# Mutating a minibinder against a SlyX family protein

The target, a SlyX family protein from an Alphaproteobacteria bacterium: MPQRWNLAPEERAQMMQIQDRLIELFVDRDELASGGDHHRADELQVEIDELMRQLDDIKSSADAAAISLDPSRVPAAPD

The starting binder, a helical minibinder of 88 residues: MSAREKLEEILEAIENFLDEHVSPDNYPRFRGIMRFLKSLKEDLKEMIEDSGDPEIEELLRRVERIEKKAREEIDYIEEEMRERRRRR

A model of the two together, with the target as the first chain:
Amino acid sequence: MPQRWNLAPEERAQMMQIQDRLIELFVDRDELASGGDHHRADELQVEIDELMRQLDDIKSSADAAAISLDPSRVPAAPD
Amino acid sequence: MSAREKLEEILEAIENFLDEHVSPDNYPRFRGIMRFLKSLKEDLKEMIEDSGDPEIEELLRRVERIEKKAREEIDYIEEEMRERRRRR
Repeated sequence: MPQRWNLAPEERAQMMQIQDRLIELFVDRDELASGGDHHRADELQVEIDELMRQLDDIKSSADAAAISLDPSRVPAAPD
Repeated sequence: MSAREKLEEILEAIENFLDEHVSPDNYPRFRGIMRFLKSLKEDLKEMIEDSGDPEIEELLRRVERIEKKAREEIDYIEEEMRERRRRR
């Protein structure tokens, strides 16, 4: 899509790696919670939350880089 | 991060995976994604029955679109796997 989603190839690879792990964790957490193992499901939730933070960092860094490369700036997408 | 925001992130992750990884090598992951989407869909339907919240209805529609795409890609992968067996 538009400019703010242009990740460098290494950032995209890192994002996809994190996303693949998140899928695994969400599936495992759901199965554990359904089976009643809420303690283990909660442990996976901690890892999920950390990976979600890492995704947010990648997206924030890419947005900052895009703004820096275009100092004529139109505000990022209309809010 | 709110529960809604976390859910939106995992759905985005699933959408990206379905765009990039259609291959028999990933079949177990596709099956896991399908189980998760079906479970989530049922949870969302219960929440809609309890509240009628239009934001949850929109989320359910997104999940249903993703589930349909995942089903189509699973069907494609399964056909490729059958063709490989017939050739040998």

The site is helical. The target's Leu22, Ile23, Phe26, Val27 and Met52 offer nonpolar surface, bordered by polar and charged residues such as Gln19, Asp30, Glu31, Asp49 and Lys59. The binder faces it with helices 1 and 2.

All structures and outcomes here are model predictions, not experimental results. Each design mutates the reference, meaning the best binder so far.

## Design 1

Could I33V strengthen binding? No, it is predicted to weaken it.

The binder's Ile33, in helix 2, rests against the target's Ile23. Valine is one carbon shorter and may not reach as well, and the model no longer places the binder reliably. Ile33 stays.

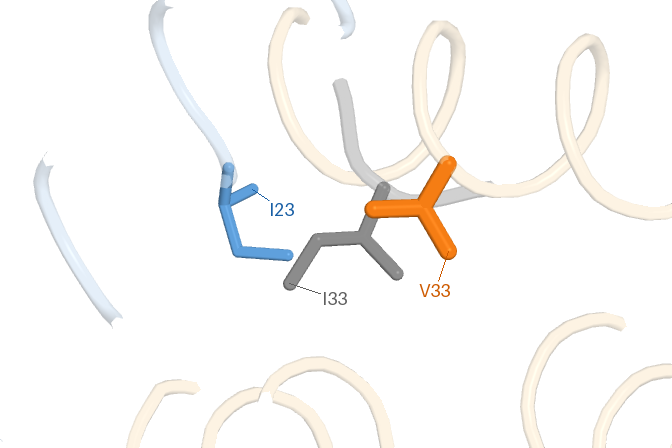
I33V beside target Ile23, with the old side chain gray, the new one orange and the target's residues blue. Throughout, dashed lines are the polar contacts of just the one model drawn; the discussion ignores those that don't recur across predictions.

## Design 2

Does I14P give the target a stronger partner than the reference? No, the prediction is a weaker one.

The binder's Ile14 meets target Ile23 from helix 1. Proline lacks the backbone NH that a helix needs, so it may distort the helix as well as disturb this contact. No dependable binding arrangement emerges, and Ile14 is retained.

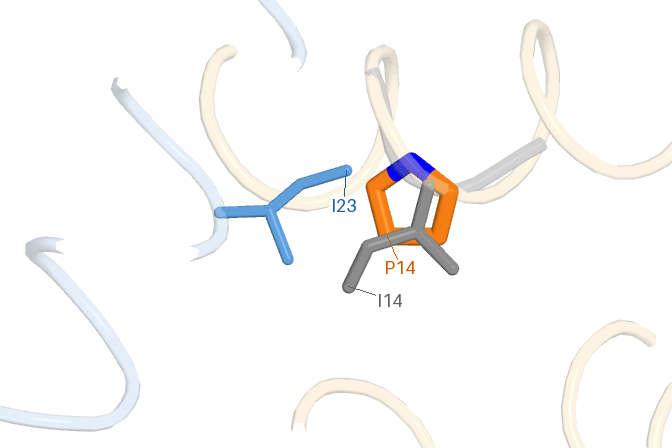
I14P near target Ile23, with the variant laid onto the reference pose.

## Design 3

Does A13T tend to improve or spoil binding? In the model, it spoils it.

The binder's Ala13, in helix 1, nestles against target Gln19 and Ile23. With threonine, the docking becomes uncertain, perhaps because a branched side chain crowds this spot. Alanine stays.

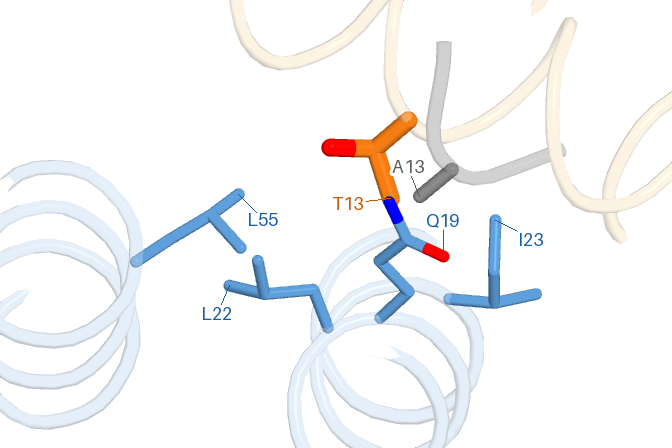
A13T with target Gln19, Leu22, Ile23 and Leu55.

## Design 4

After R29Y+R35E, does the binder hold the target more or less tightly? Less tightly, by prediction.

In binder helix 2, Arg29 only grazes target Asp20 and Ile23, while Arg35 forms a salt bridge with target Glu31. The variant has no reliable placement. Glu35 could repel Glu31, but Tyr29 may share the blame. Both mutations are dropped.

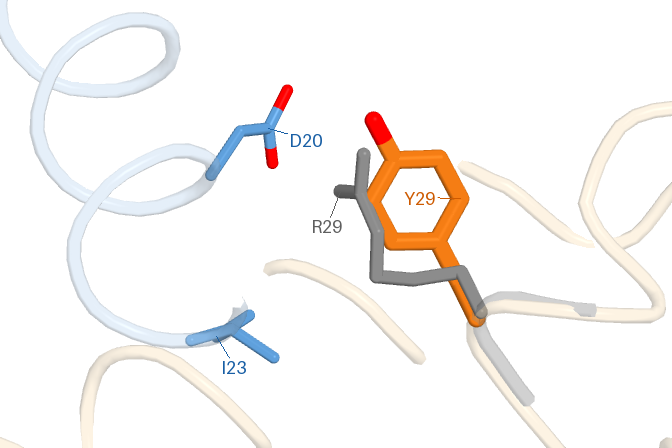
R29Y near target Asp20 and Ile23, overlaid on the reference pose.

## Design 5

True or false: with G32S, the binder is expected to bind less well than the reference. False; predicted binding improves.

The binder's Gly32, in helix 2, hardly reaches target Val27, whereas serine settles against it. The small side chain probably fills a gap and may also steady the helix. This design becomes the reference.

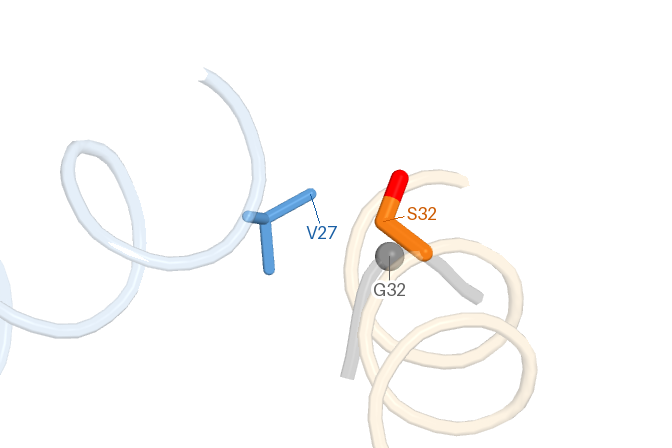
G32S beside target Val27.

## Design 6

Would you expect K6Q to destabilise the complex? No, it is predicted to be far more stable.

The binder's Lys6, in helix 1, forms a salt bridge with target Asp49. Glutamine instead hydrogen-bonds to target Gln45 and Asp49 and lies against Met52. Its amide, both donor and acceptor, seems to suit this polar edge better than a charge does. Elsewhere, binder Arg29 gains a salt bridge to target Asp20, and binder Glu20 leaves target Met16. K6Q is carried forward.

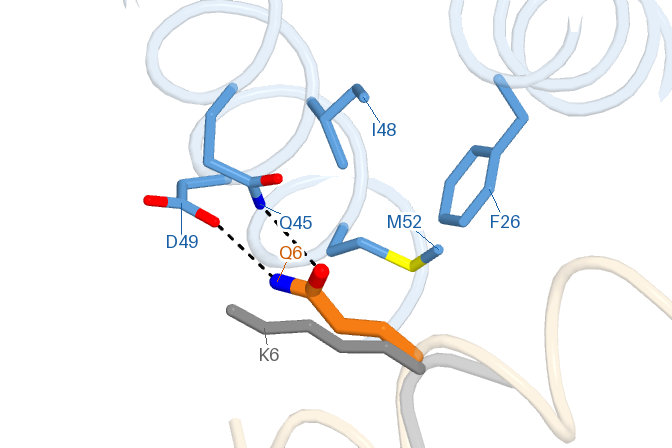
K6Q with target Phe26, Gln45, Ile48, Asp49 and Met52.

## Design 7

Could Q6I+R35F boost binding? No, predicted binding falls sharply.

These nonpolar side chains cannot make binder Gln6's hydrogen bonds to target Gln45 and Asp49, or binder Arg35's salt bridge to target Glu31. The model cannot settle on a complex, and either loss could be responsible. The reference stands.

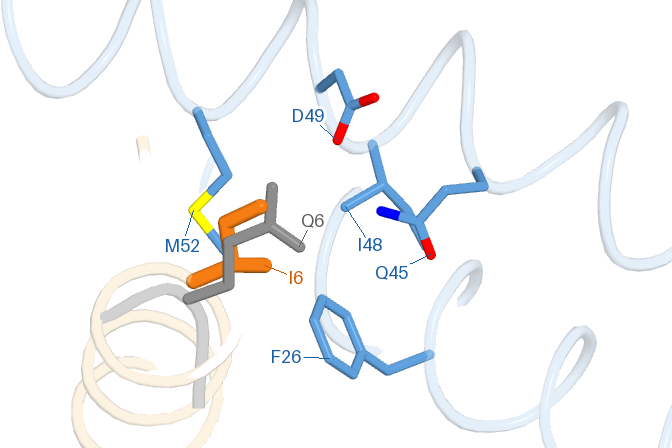
Q6I near target Gln45, Asp49 and Met52, overlaid on the reference pose.

## Design 8

Does A13L give the target a stronger partner? No, a far weaker one in the model.

Binder Leu13 still touches target Gln19 but loses alanine's contact with Ile23. Binder Glu12, Asn16 and Phe17 also let go of target Lys59, Gln19 and Ile23, respectively. The extra bulk seems to prop helix 1 away from the target. Ala13 remains.

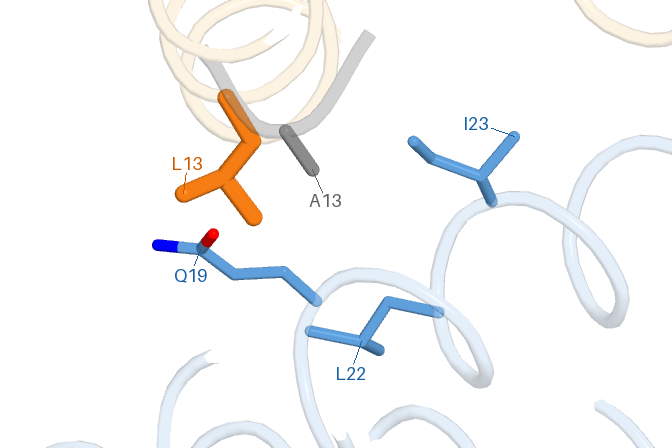
A13L with target Gln19, Leu22 and Ile23.

## Design 9

Does M1I+I14E improve or spoil binding? It is predicted to spoil it severely.

The binder's N-terminal Met1 lies on target Met52, and its Ile14 on target Ile23. The variant yields no trustworthy docking. A charge against nonpolar Ile23 is the likelier cause, though neither mutation is tested alone. Neither is kept.

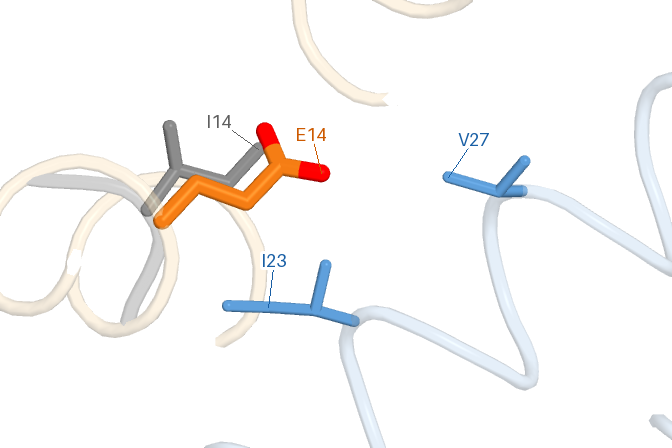
I14E near target Ile23 and Val27, overlaid on the reference pose.

## Design 10

After M1S+V63L, is binding tighter or looser? Tighter, the model predicts.

Binder Ser1 touches target Met52, as methionine did, while position 63, in helix 3, has no lasting target contact either way. Binder Glu9 gains a hydrogen bond to target Gln19, but the salt bridges from binder Glu12 to target Lys59 and binder Arg29 to target Asp20 disappear. These contacts do not clearly explain the gain, and neither mutation can be credited alone. Both enter the reference.

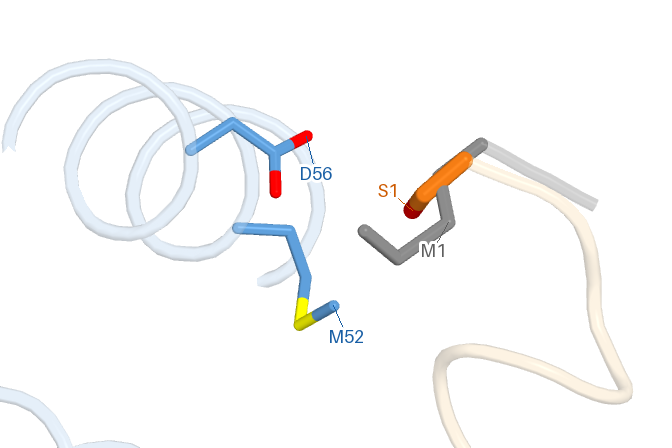
M1S with target Met52 and Asp56.

## Design 11

True or false: R29M+E49A lowers predicted binding. False; it stays about level.

Binder Arg29 hydrogen-bonds to the backbone of target Asp20, whereas methionine merely brushes target Ile23 and Glu24. Binder position 49, in helix 2, has no persistent target contact before or after. The hydrogen bond appears dispensable, but the pair is not adopted.

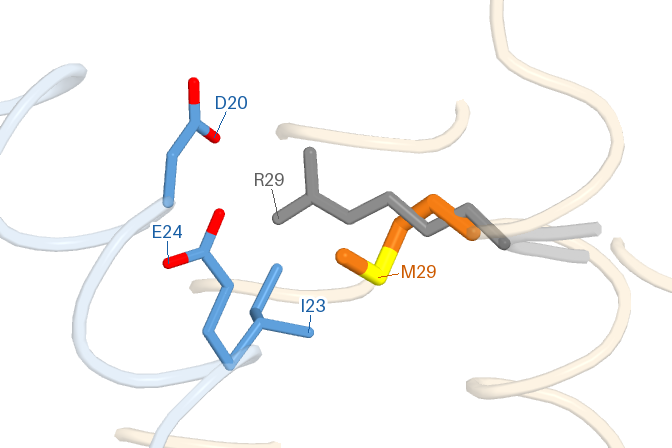
R29M with target Asp20, Ile23 and Glu24.

## Design 12

Would you expect R62W to destabilise the complex? No, computed stability is much the same.

Neither arginine nor tryptophan at this position in binder helix 3 engages the target consistently, which probably explains the indifference. The reference is unchanged.

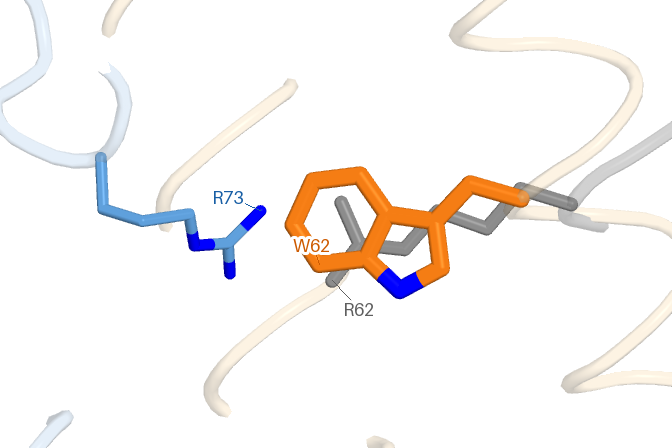
R62W with target Arg73.

## Design 13

Could F36W strengthen binding? No, the model expects weaker binding.

In binder helix 2, tryptophan covers target Phe26, Val27 and Asp30, just as Phe36 does. However, binder Ser39 loses its hydrogen bond to Asp30, and binder Ser1 leaves target Met52. The larger ring may disturb the fit, at a cost that outweighs ending the like-charge approach of binder Asp43 to Asp30. Phe36 stays.

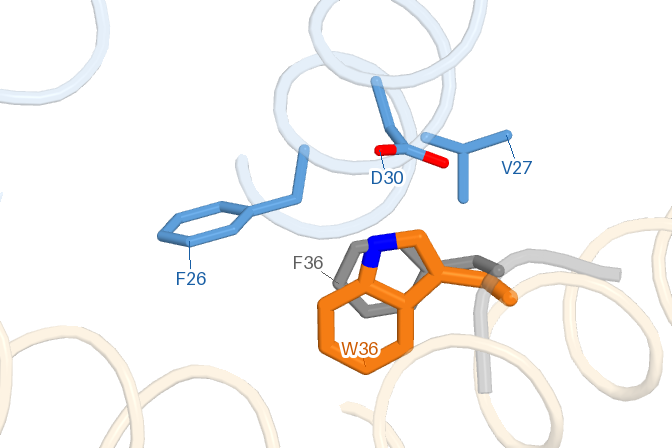
F36W against target Phe26, Val27 and Asp30.

## Design 14

Does I10V+F17L give the target a stronger partner? No, a roughly equivalent one is predicted.

In binder helix 1, Val10 keeps isoleucine's contacts with target Ile23 and Phe26 but loses Leu22. Leu17 sits against Ile23, which Phe17 only skims. Binder Leu7 also gains contact with Phe26, and binder Arg29 pairs with target Asp20. Gains and losses may cancel, and the reference stands.

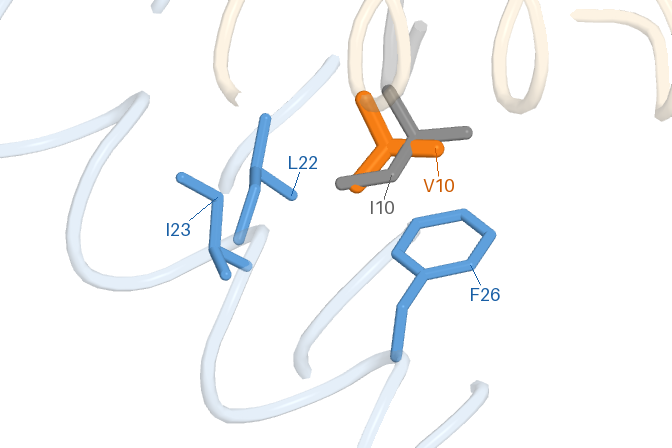
I10V with target Leu22, Ile23 and Phe26.

## Design 15

Does E12D improve or spoil binding? Neither, according to the model.

At this position in binder helix 1, both acids only graze target Gln19, so shortening the side chain probably costs little. Binder Arg29 regains its salt bridge to target Asp20 without evident benefit. Glu12 is retained.

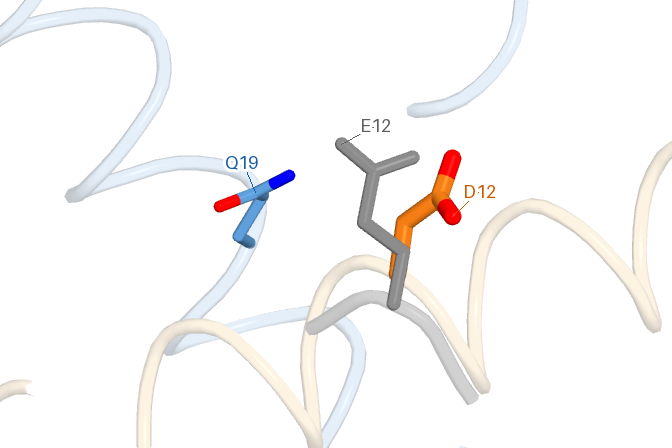
E12D beside target Gln19.

## Design 16

After A13T on the current reference, is binding tighter or looser? Far looser, by prediction.

Binder Thr13 still meets target Gln19 and Ile23, but the binder shifts. Its Ser1, Glu9 and Ile10 lose contact with target Met52, Gln19 and Leu22, respectively. Together with designs 3 and 8, this suggests little room beyond alanine, which stays.

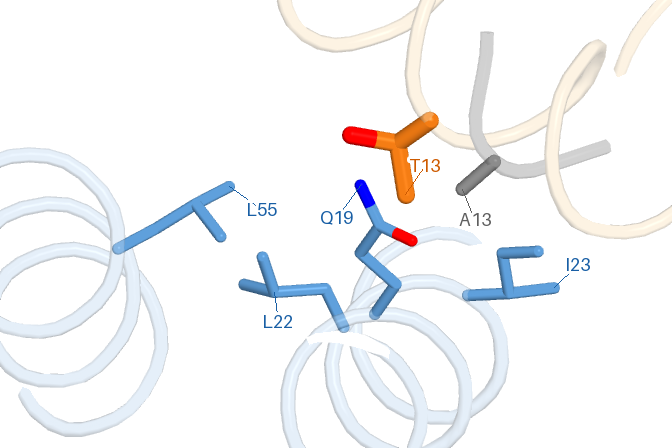
A13T with target Gln19, Leu22, Ile23 and Leu55.

## Design 17

True or false: with E5D+I10T, predicted binding falls below that of the reference. True, and by a wide margin.

Binder position 5, in helix 1, scarcely touches target Met52 with either acid. Binder Thr10 keeps target Phe26 but loses Leu22 and Ile23. Binder Ser1 also leaves Met52, although binder Glu12 regains its salt bridge to target Lys59. Since similarly sized valine is tolerated in design 14, threonine's polarity is the likely problem, though both designs carry a second mutation. The pair is dropped.

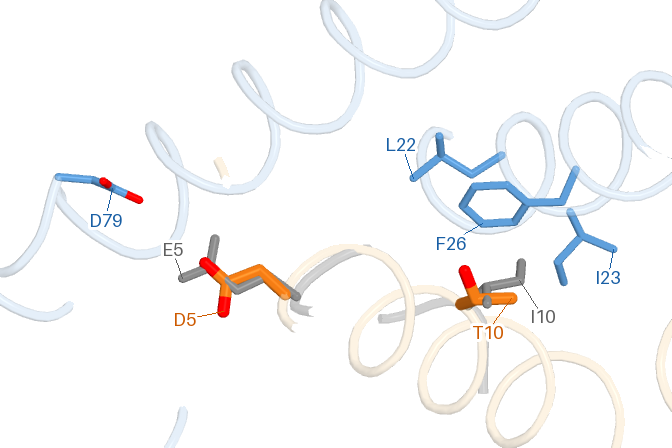
I10T, from E5D+I10T, with target Leu22, Ile23, Phe26 and Asp79.

## The final design

The best binder is design 10, carrying M1S+K6Q+G32S+V63L: SSAREQLEEILEAIENFLDEHVSPDNYPRFRSIMRFLKSLKEDLKEMIEDSGDPEIEELLRRLERIEKKAREEIDYIEEEMRERRRRR

Its interface is confidently modelled, and it is predicted to bind far better than the starting binder.

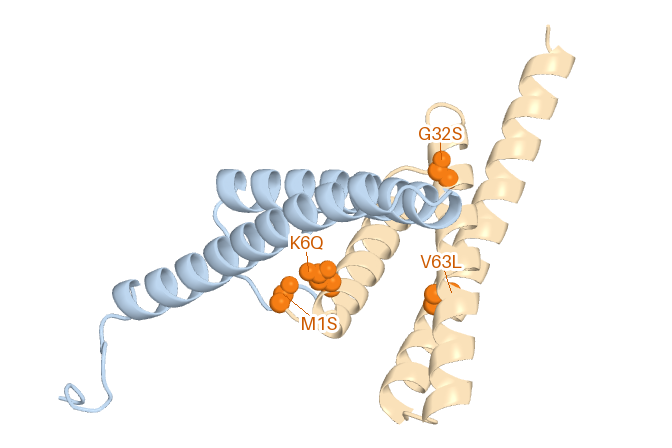
The final complex, with the target pale blue, the binder pale orange and the side chains that differ from the start as orange spheres.

## What this target wants

The predictions favor a close nonpolar fit around the target's Leu22, Ile23 and Phe26. On the binder, that means an aliphatic side chain at 10, isoleucine at 14 and 33, a small alanine at 13, and phenylalanine rather than tryptophan at 36. Serine is preferred to glycine at 32, although its contact with target Val27 is not prominent in the final model.

At the polar rim, the largest predicted gain comes from binder Gln6, which links target Gln45 and Asp49. The final model also pairs binder Glu9 with target Gln19 and Lys59, binder Asn16 with Gln19, binder Arg35 with target Glu31, and binder Ser39 with target Asp30, though none of these binder residues is mutated alone. The substitutions tried at binder positions 12, 49 and 62 accompany little predicted change.

The predictions argue against extra bulk at binder positions 13 and 36, shortening Ile33 and placing proline in helix 1. More tentatively, since the evidence comes from paired mutations, they disfavor polar or charged residues at 10 and 14 and the loss of Arg35.